The target is an HTH marR-type domain-containing protein from Actinomycetes.

Target sequence: MASKKMGVSTTGDWDTWLRFFATGLAASARDTEARLLELLAVQTRSKERIRQARLRADNAMRLVDFALDRPIFTVRQVERALEVTCPRANSLVRQLVDLGILRQFDEGSCSREFAAPDVVAVLLRP

Starting binder sequence: MIFYVLTLEFERFLARYAERQARAGADPDRTPRMVALSRRPFRALIRPLRRIFDRFNGGRRHRRDR

Predicted starting complex, target first:
Amino acid sequence: MASKKMGVSTTGDWDTWLRFFATGLAASARDTEARLLELLAVQTRSKERIRQARLRADNAMRLVDFALDRPIFTVRQVERALEVTCPRANSLVRQLVDLGILRQFDEGSCSREFAAPDVVAVLLRP
Amino acid sequence: MIFYVLTLEFERFLARYAERQARAGADPDRTPRMVALSRRPFRALIRPLRRIFDRFNGGRRHRRDR
């Protein structure tokens, strides 16, 4: 039994950290709401571009939602999440790259990674 | 996505806290320890965020276009 990692009775330090951490989380949650509203605007714009391009909307819309949920992803992750074949996933990703909704950013590597630049911009904005 | 955004906002909270402590002349060893300890629950999310930040800011700011 004896986890001798460190004194479990350092309650003063533990409580101080927990209060700081919880305070930080509460403050951060307020700022998170504002940024999530910006991400919803990106979602709306991206889905409108898909409609205007007359793409088959069901899987393209699902890919937009996936890209909002994962900032960086691979085609293999798209295959799994959307339950489509590899050629279909590649085609969907390429279609959204052509629309400017997605961008490949890991060129020169064996691993091909993609992101939505508008989503990234919201995340990186100070 | 909500966890990524929360992690990002929390990192910004930590940066503001550290800056305020430095201006107030707080203990220079305590503040980094408090910050480092607070990052531990978010480790799995911080790495992907750093990759995004480095990829989009580093390449844009300094590197020539080719």

All structures and outcomes here are computed predictions, with no affinity measurements behind them.

Leu8, in the binder's first helix, rests against the target's Leu123. How does the swap L8A compare with the starting design?

Prediction: It is expected to enhance affinity, and this mutant becomes the reference, the best design so far. Ala8 only grazes Leu123, but the binder's Leu49 now meets that residue, and its Glu9 packs against the target's Arg35. A smaller side chain may let the helices settle more comfortably.

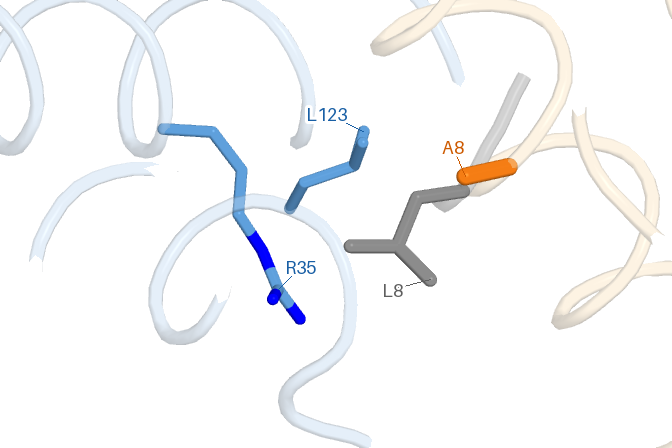
L8A is shown with the target's Arg35 and Leu123, with the old side chain gray, the new one orange and target residues blue. Here and below, any dashes link polar atoms that lie close in one sampled model; the discussion ignores those that don't recur across predictions.

Pro41, in the binder's second helix, touches the target's Phe21. What does P41A do?

Prediction: The swap is predicted to be helpful and joins L8A in the reference. Ala41 touches both Trp17 and Phe21 of the target, and the pose shifts. The binder's Phe42 gains the target's Leu25, while its Leu6 trades Leu25 and Ala29 for Thr32 and its Glu9 stops packing on Arg35. Alanine supplies the backbone NH that proline lacks, so a more regular helix may explain the gain.

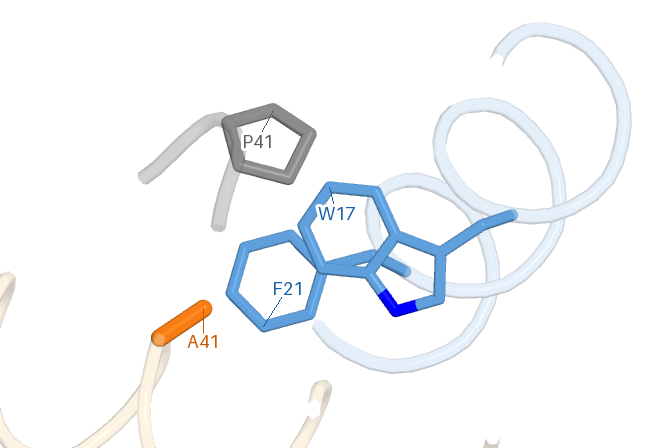
P41A is shown with the target's Trp17 and Phe21, the old binder laid onto the new pose.

Arg16, in the binder's first helix, only brushes the target's Asp31. What follows from R16Y?

Prediction: This is expected to reduce affinity, so Arg16 stays. Tyr16 finds no lasting contact with the target. Even a loosely placed positive charge may be useful near an aspartate, an attraction that tyrosine cannot offer.

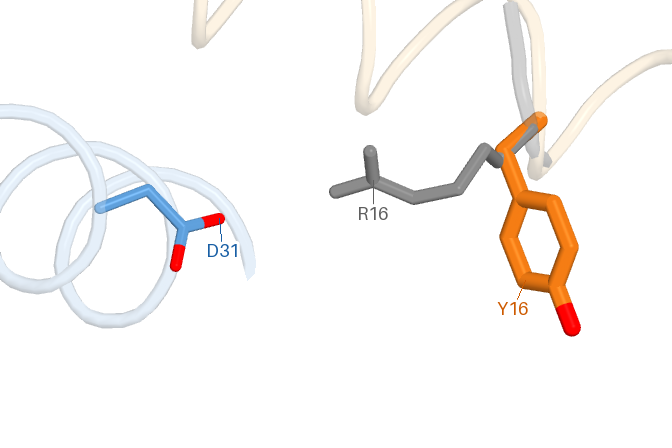
R16Y is shown with the target's Asp31.

In the first helix, the binder's Leu6 lies against the target's Ser28 and Thr32. Its Glu9 touches Ser28 and Asp31 and forms a salt bridge with Arg35, while sitting near the like charge of Asp31. How do L6F and E9A fare together?

Prediction: The pair is predicted to be advantageous, and both swaps enter the reference. Phe6 adds the target's Ala29 to the leucine's contacts. Ala9 still touches Ser28 and Asp31, shedding both the salt bridge and the repulsion. The binder's Arg12 now pairs with Asp31, and its Phe10 gains a backbone hydrogen bond to Ser28. Broader packing and relief of charge conflict are both plausible causes, but neither swap is tested alone.

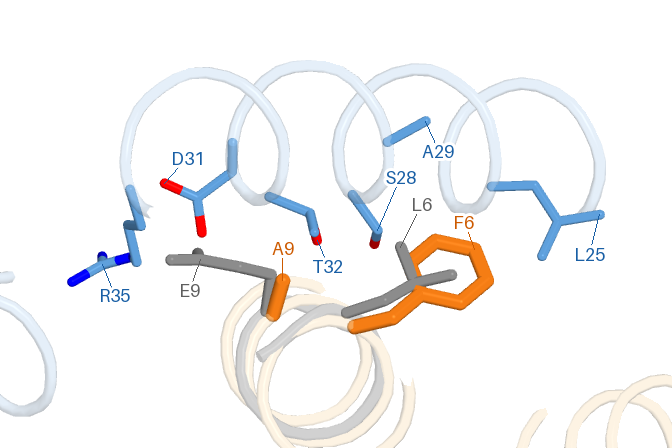
L6F and E9A are shown with the target's Leu25, Ser28, Ala29, Asp31, Thr32 and Arg35.

Arg66, in the loop at the binder's C-terminus, has no stable contact with the target. What is the effect of R66H?

Prediction: It is predicted to be harmless but brings no clear gain, and the reference is unchanged. His66 also stays off the target, which probably explains the indifference.

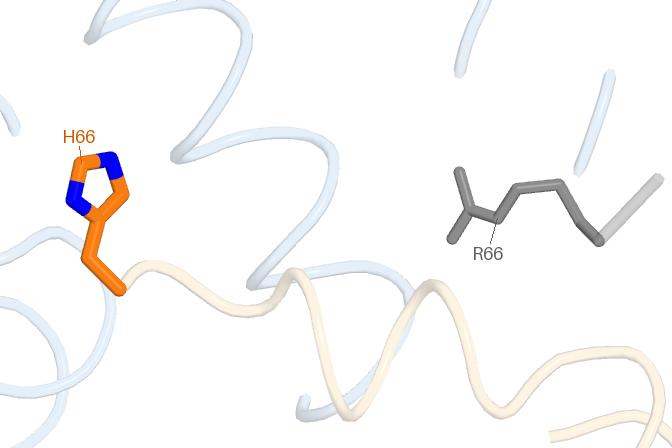
R66H is shown with the old binder laid onto the new pose and no target residue near enough to draw.

The binder's Phe6 covers the target's Ser28, Ala29 and Thr32, while Phe13, along the same helix, covers Phe20, Thr23 and Gly24. What happens with F6Q and F13H?

Prediction: The combination is predicted to be severely damaging and is discarded. No reliable pose emerges, so the new contacts are unknown. Putting polar groups at both sites probably weakens the helix's nonpolar face, though the loss cannot be divided between the swaps.

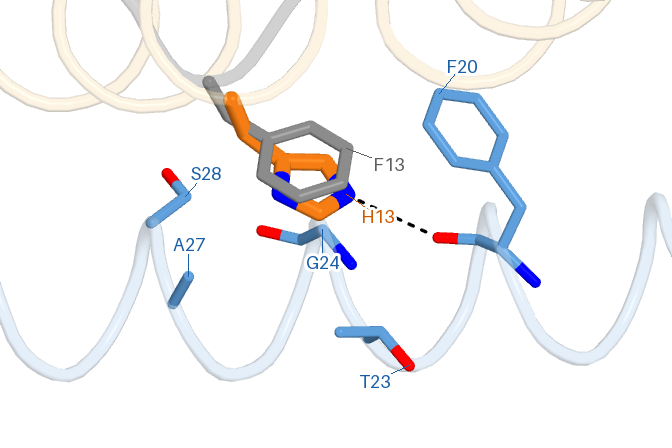
F13H is shown with the target's Phe20, Thr23, Gly24, Ala27 and Ser28.

The binder's Phe13 lies over the target's Phe20, Thr23 and Gly24, and Phe42, in the second helix, meets Phe21 and Leu25. How does a mutant with F13L and F42Y compare?

Prediction: Affinity is expected to fall, and both phenylalanines are retained. Leu13 keeps Phe20 and Gly24 but loses Thr23, while Tyr42 has the same partners as before. Leucine may cover the surface less fully, or the tyrosine hydroxyl may suit its nonpolar surroundings poorly. Either swap or both could be responsible.

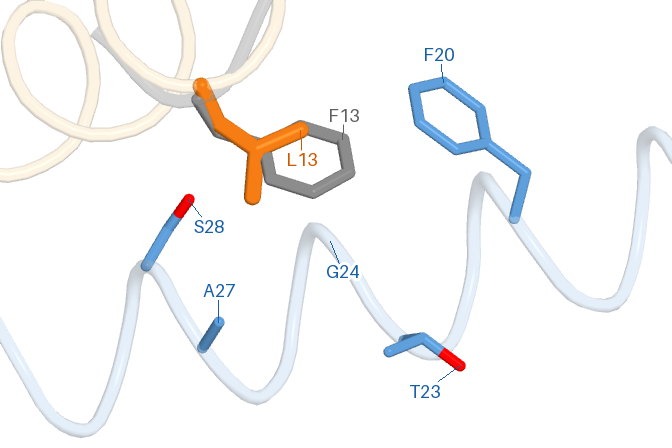
F13L is shown with the target's Phe20, Thr23, Gly24, Ala27 and Ser28.

Tyr17, in the binder's first helix, leans on the target's Phe20. What does Y17L bring?

Prediction: The swap is predicted to be harmful and is not kept. Leu17 still touches Phe20, and the binder's Ser38 even gains contact with the target's Phe21, so the contacts alone do not explain the loss. An aromatic ring may simply be a better partner for Phe20.

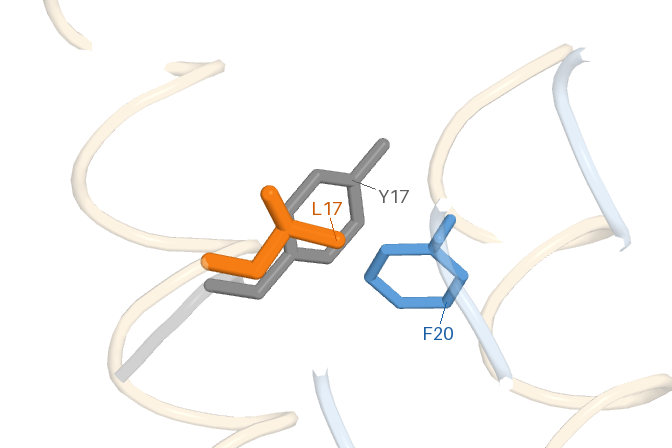
Y17L is shown with the target's Phe20.

Leu37, in the binder's second helix, sits against the target's Trp17. What is the result of L37M?

Prediction: Methionine is predicted to be tolerated, with no clear advantage, so Leu37 stays. Met37 also touches Trp17. The two side chains are nonpolar and similar in size, and either seems able to cover this part of the ring.

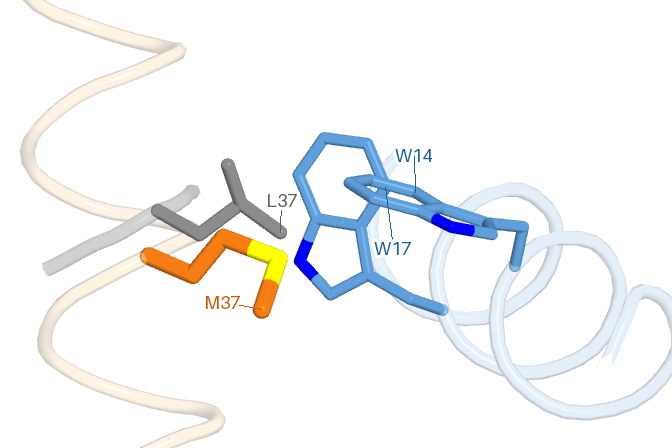
L37M is shown with the target's Trp14 and Trp17.

The binder's Tyr17 touches the target's Phe20, and its Phe42 touches Phe21 and Leu25. What comes of combining Y17E and F42E?

Prediction: This mutant is expected to reduce affinity sharply and is dropped. It has no dependable modelled pose. Carboxylates are costly to remove from water, and these nonpolar target residues offer no compensating charge. That is a likely cause, although each swap's share is unknown.

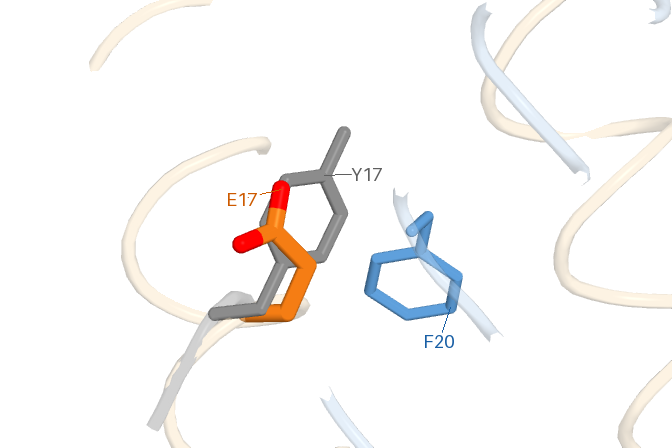
Y17E is shown with the target's Phe20.

The binder's Phe13 spans the target's Phe20, Thr23 and Gly24. How does F13K fare on its own?

Prediction: It is predicted to be damaging, and the reference keeps Phe13. Lys13 loses the ring's partners and touches the target's Ala27 instead. Glycine has no side chain, so Gly24 probably leaves a shallow space that a flat ring covers well. This also fits the losses in the double mutants carrying histidine or leucine here.

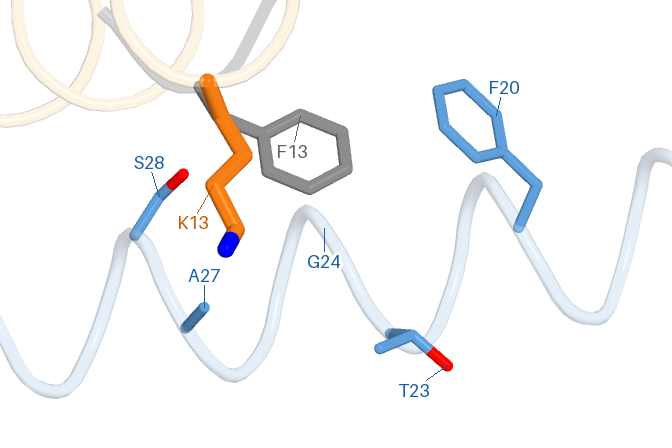
F13K is shown with the target's Phe20, Thr23, Gly24, Ala27 and Ser28.

The binder's Phe6 rests on the target's Ser28, Ala29 and Thr32. What changes with F6W?

Prediction: The swap is predicted to be harmless, leaving the design about level, and Phe6 remains. Trp6 keeps the same partners and adds a hydrogen bond to Ser28, while the backbone bond from the binder's Phe10 to that serine disappears. The site seems to have room for the larger ring, and the exchanged bonds may roughly cancel.

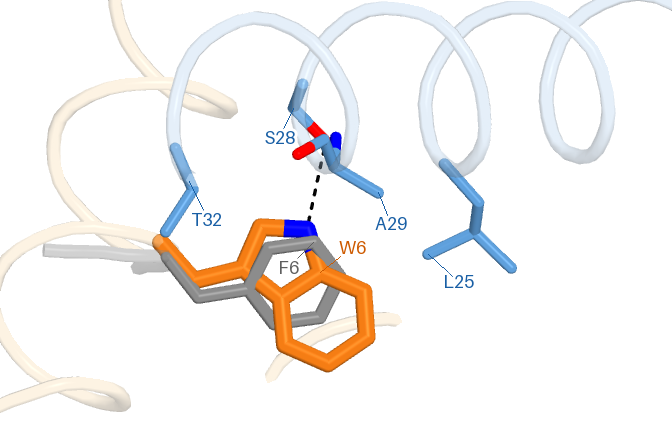
F6W is shown with the target's Leu25, Ser28, Ala29 and Thr32.

The binder's Phe10 contacts the target's Phe21, Gly24, Leu25 and Ser28, with a backbone hydrogen bond to the serine. Met34, in the second helix, touches the target's Trp17 and Phe20. What do F10V and M34Y do together?

Prediction: They are predicted to be very harmful, and neither is adopted. The mutant cannot be placed on the target with confidence. Valine may leave a gap at the center of the interface, and a stiff tyrosine may not fit where flexible methionine does. The result cannot separate these possibilities.

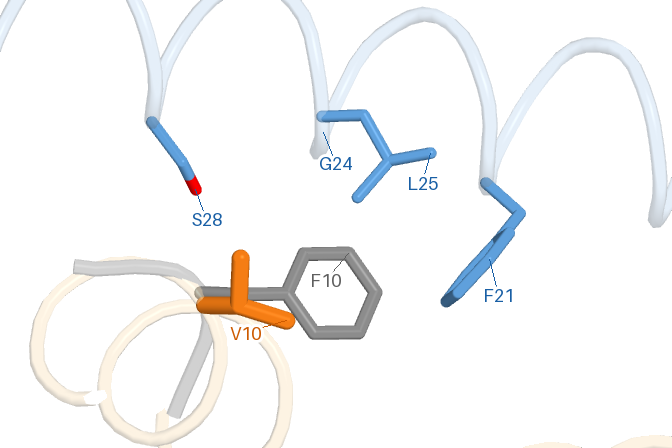
F10V is shown with the target's Phe21, Gly24, Leu25 and Ser28.

Ile52, in the binder's second helix, touches the target's Pro71 and Ile72 in the starting design but has no persistent partner in the reference. What about I52R?

Prediction: Little change in affinity is expected, and Ile52 is left in place. Arg52 makes no lasting target contact either. In this pose the position seems far enough from the interface to accept a charge.

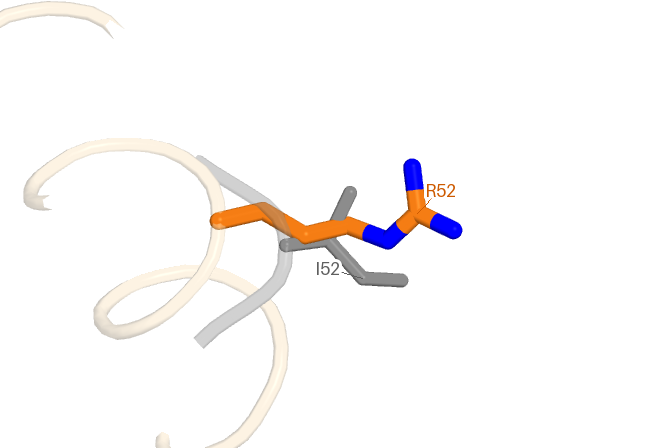
I52R is shown with no target residue close enough to draw.

Leu45, in the binder's second helix, meets the target's Leu25. How does L45I compare?

Prediction: It is predicted to be tolerated without improving on the reference, which keeps Leu45. Ile45 touches the target's Phe21 in place of Leu25. Moving the branch point apparently exchanges one nonpolar contact for another of similar value.

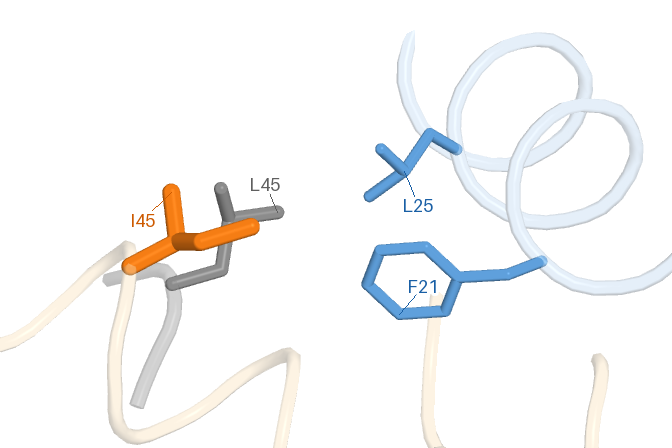
L45I is shown with the target's Phe21 and Leu25.

The binder's terminal Arg66 has no regular partner on the target. What does R66Q do?

Prediction: Affinity is expected to stay about the same, and the swap is not carried forward. Like histidine, glutamine forms no stable contact here, suggesting that this charge contributes little.

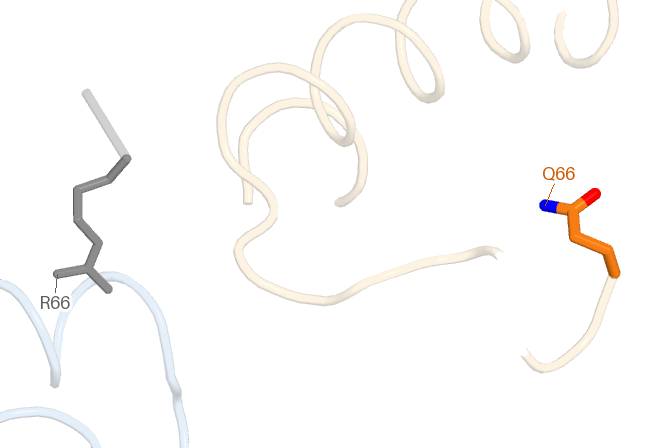
R66Q is shown with the old binder laid onto the new pose and no target residue within drawing range.

Ser38, in the binder's second helix, forms a hydrogen bond with the target's Trp17. What follows from S38K?

Prediction: The swap is predicted to be highly damaging, so Ser38 stays. No trustworthy pose is found. A long, charged lysine probably cannot fit among the target's aromatic rings as serine does, and it would likely forfeit the hydrogen bond too.

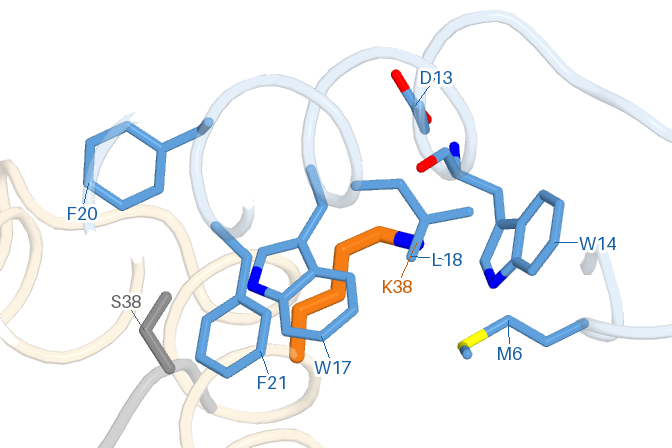
S38K is shown laid onto the earlier design's pose, with the target's Met6, Asp13, Trp14, Trp17, Leu18, Phe20 and Phe21.

The best design overall carries L6F, L8A, E9A and P41A. It is predicted to be far better than the starting design, with a confidently modelled interface.

Final binder sequence: MIFYVFTAAFERFLARYAERQARAGADPDRTPRMVALSRRAFRALIRPLRRIFDRFNGGRRHRRDR

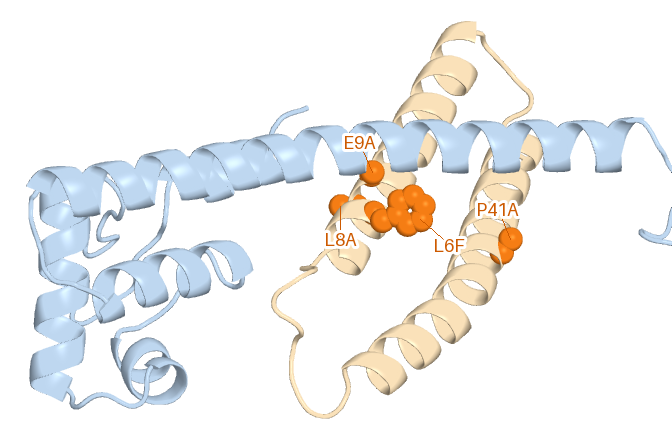
The final complex shows the target in pale blue and the binder in pale orange, with side chains that differ from the start as orange spheres.

For this target, the predictions favor a largely nonpolar binder face covering the helical stretch from Trp17 to Leu36. On the binder's first helix, they favor aromatic rings: Phe10 and Phe13 around the target's Gly24, Tyr17 against Phe20, and phenylalanine or tryptophan at position 6 over Ser28, Ala29 and Thr32. Near the target's Asp31, they favor the binder's Arg12 and Arg16 with a small, neutral Ala9. Alanine is also preferred to leucine at position 8.

On the second helix, the favored arrangement has the small Ser38 hydrogen-bonded to the target's Trp17, and alanine in place of proline at position 41. The binder's Met34 and Phe42 pack against the target's aromatic patch, with leucine or methionine at 37 and leucine or isoleucine at 45. Positions 52 and 66 appear to matter little.

The predictions argue against lysine at binder position 13 or 38, leucine at 17 and tyrosine at 16. More broadly, they discourage shrinking the contacting rings or making them polar or charged, although the evidence for positions 6, 10, 34 and 42 rests partly or wholly on paired swaps.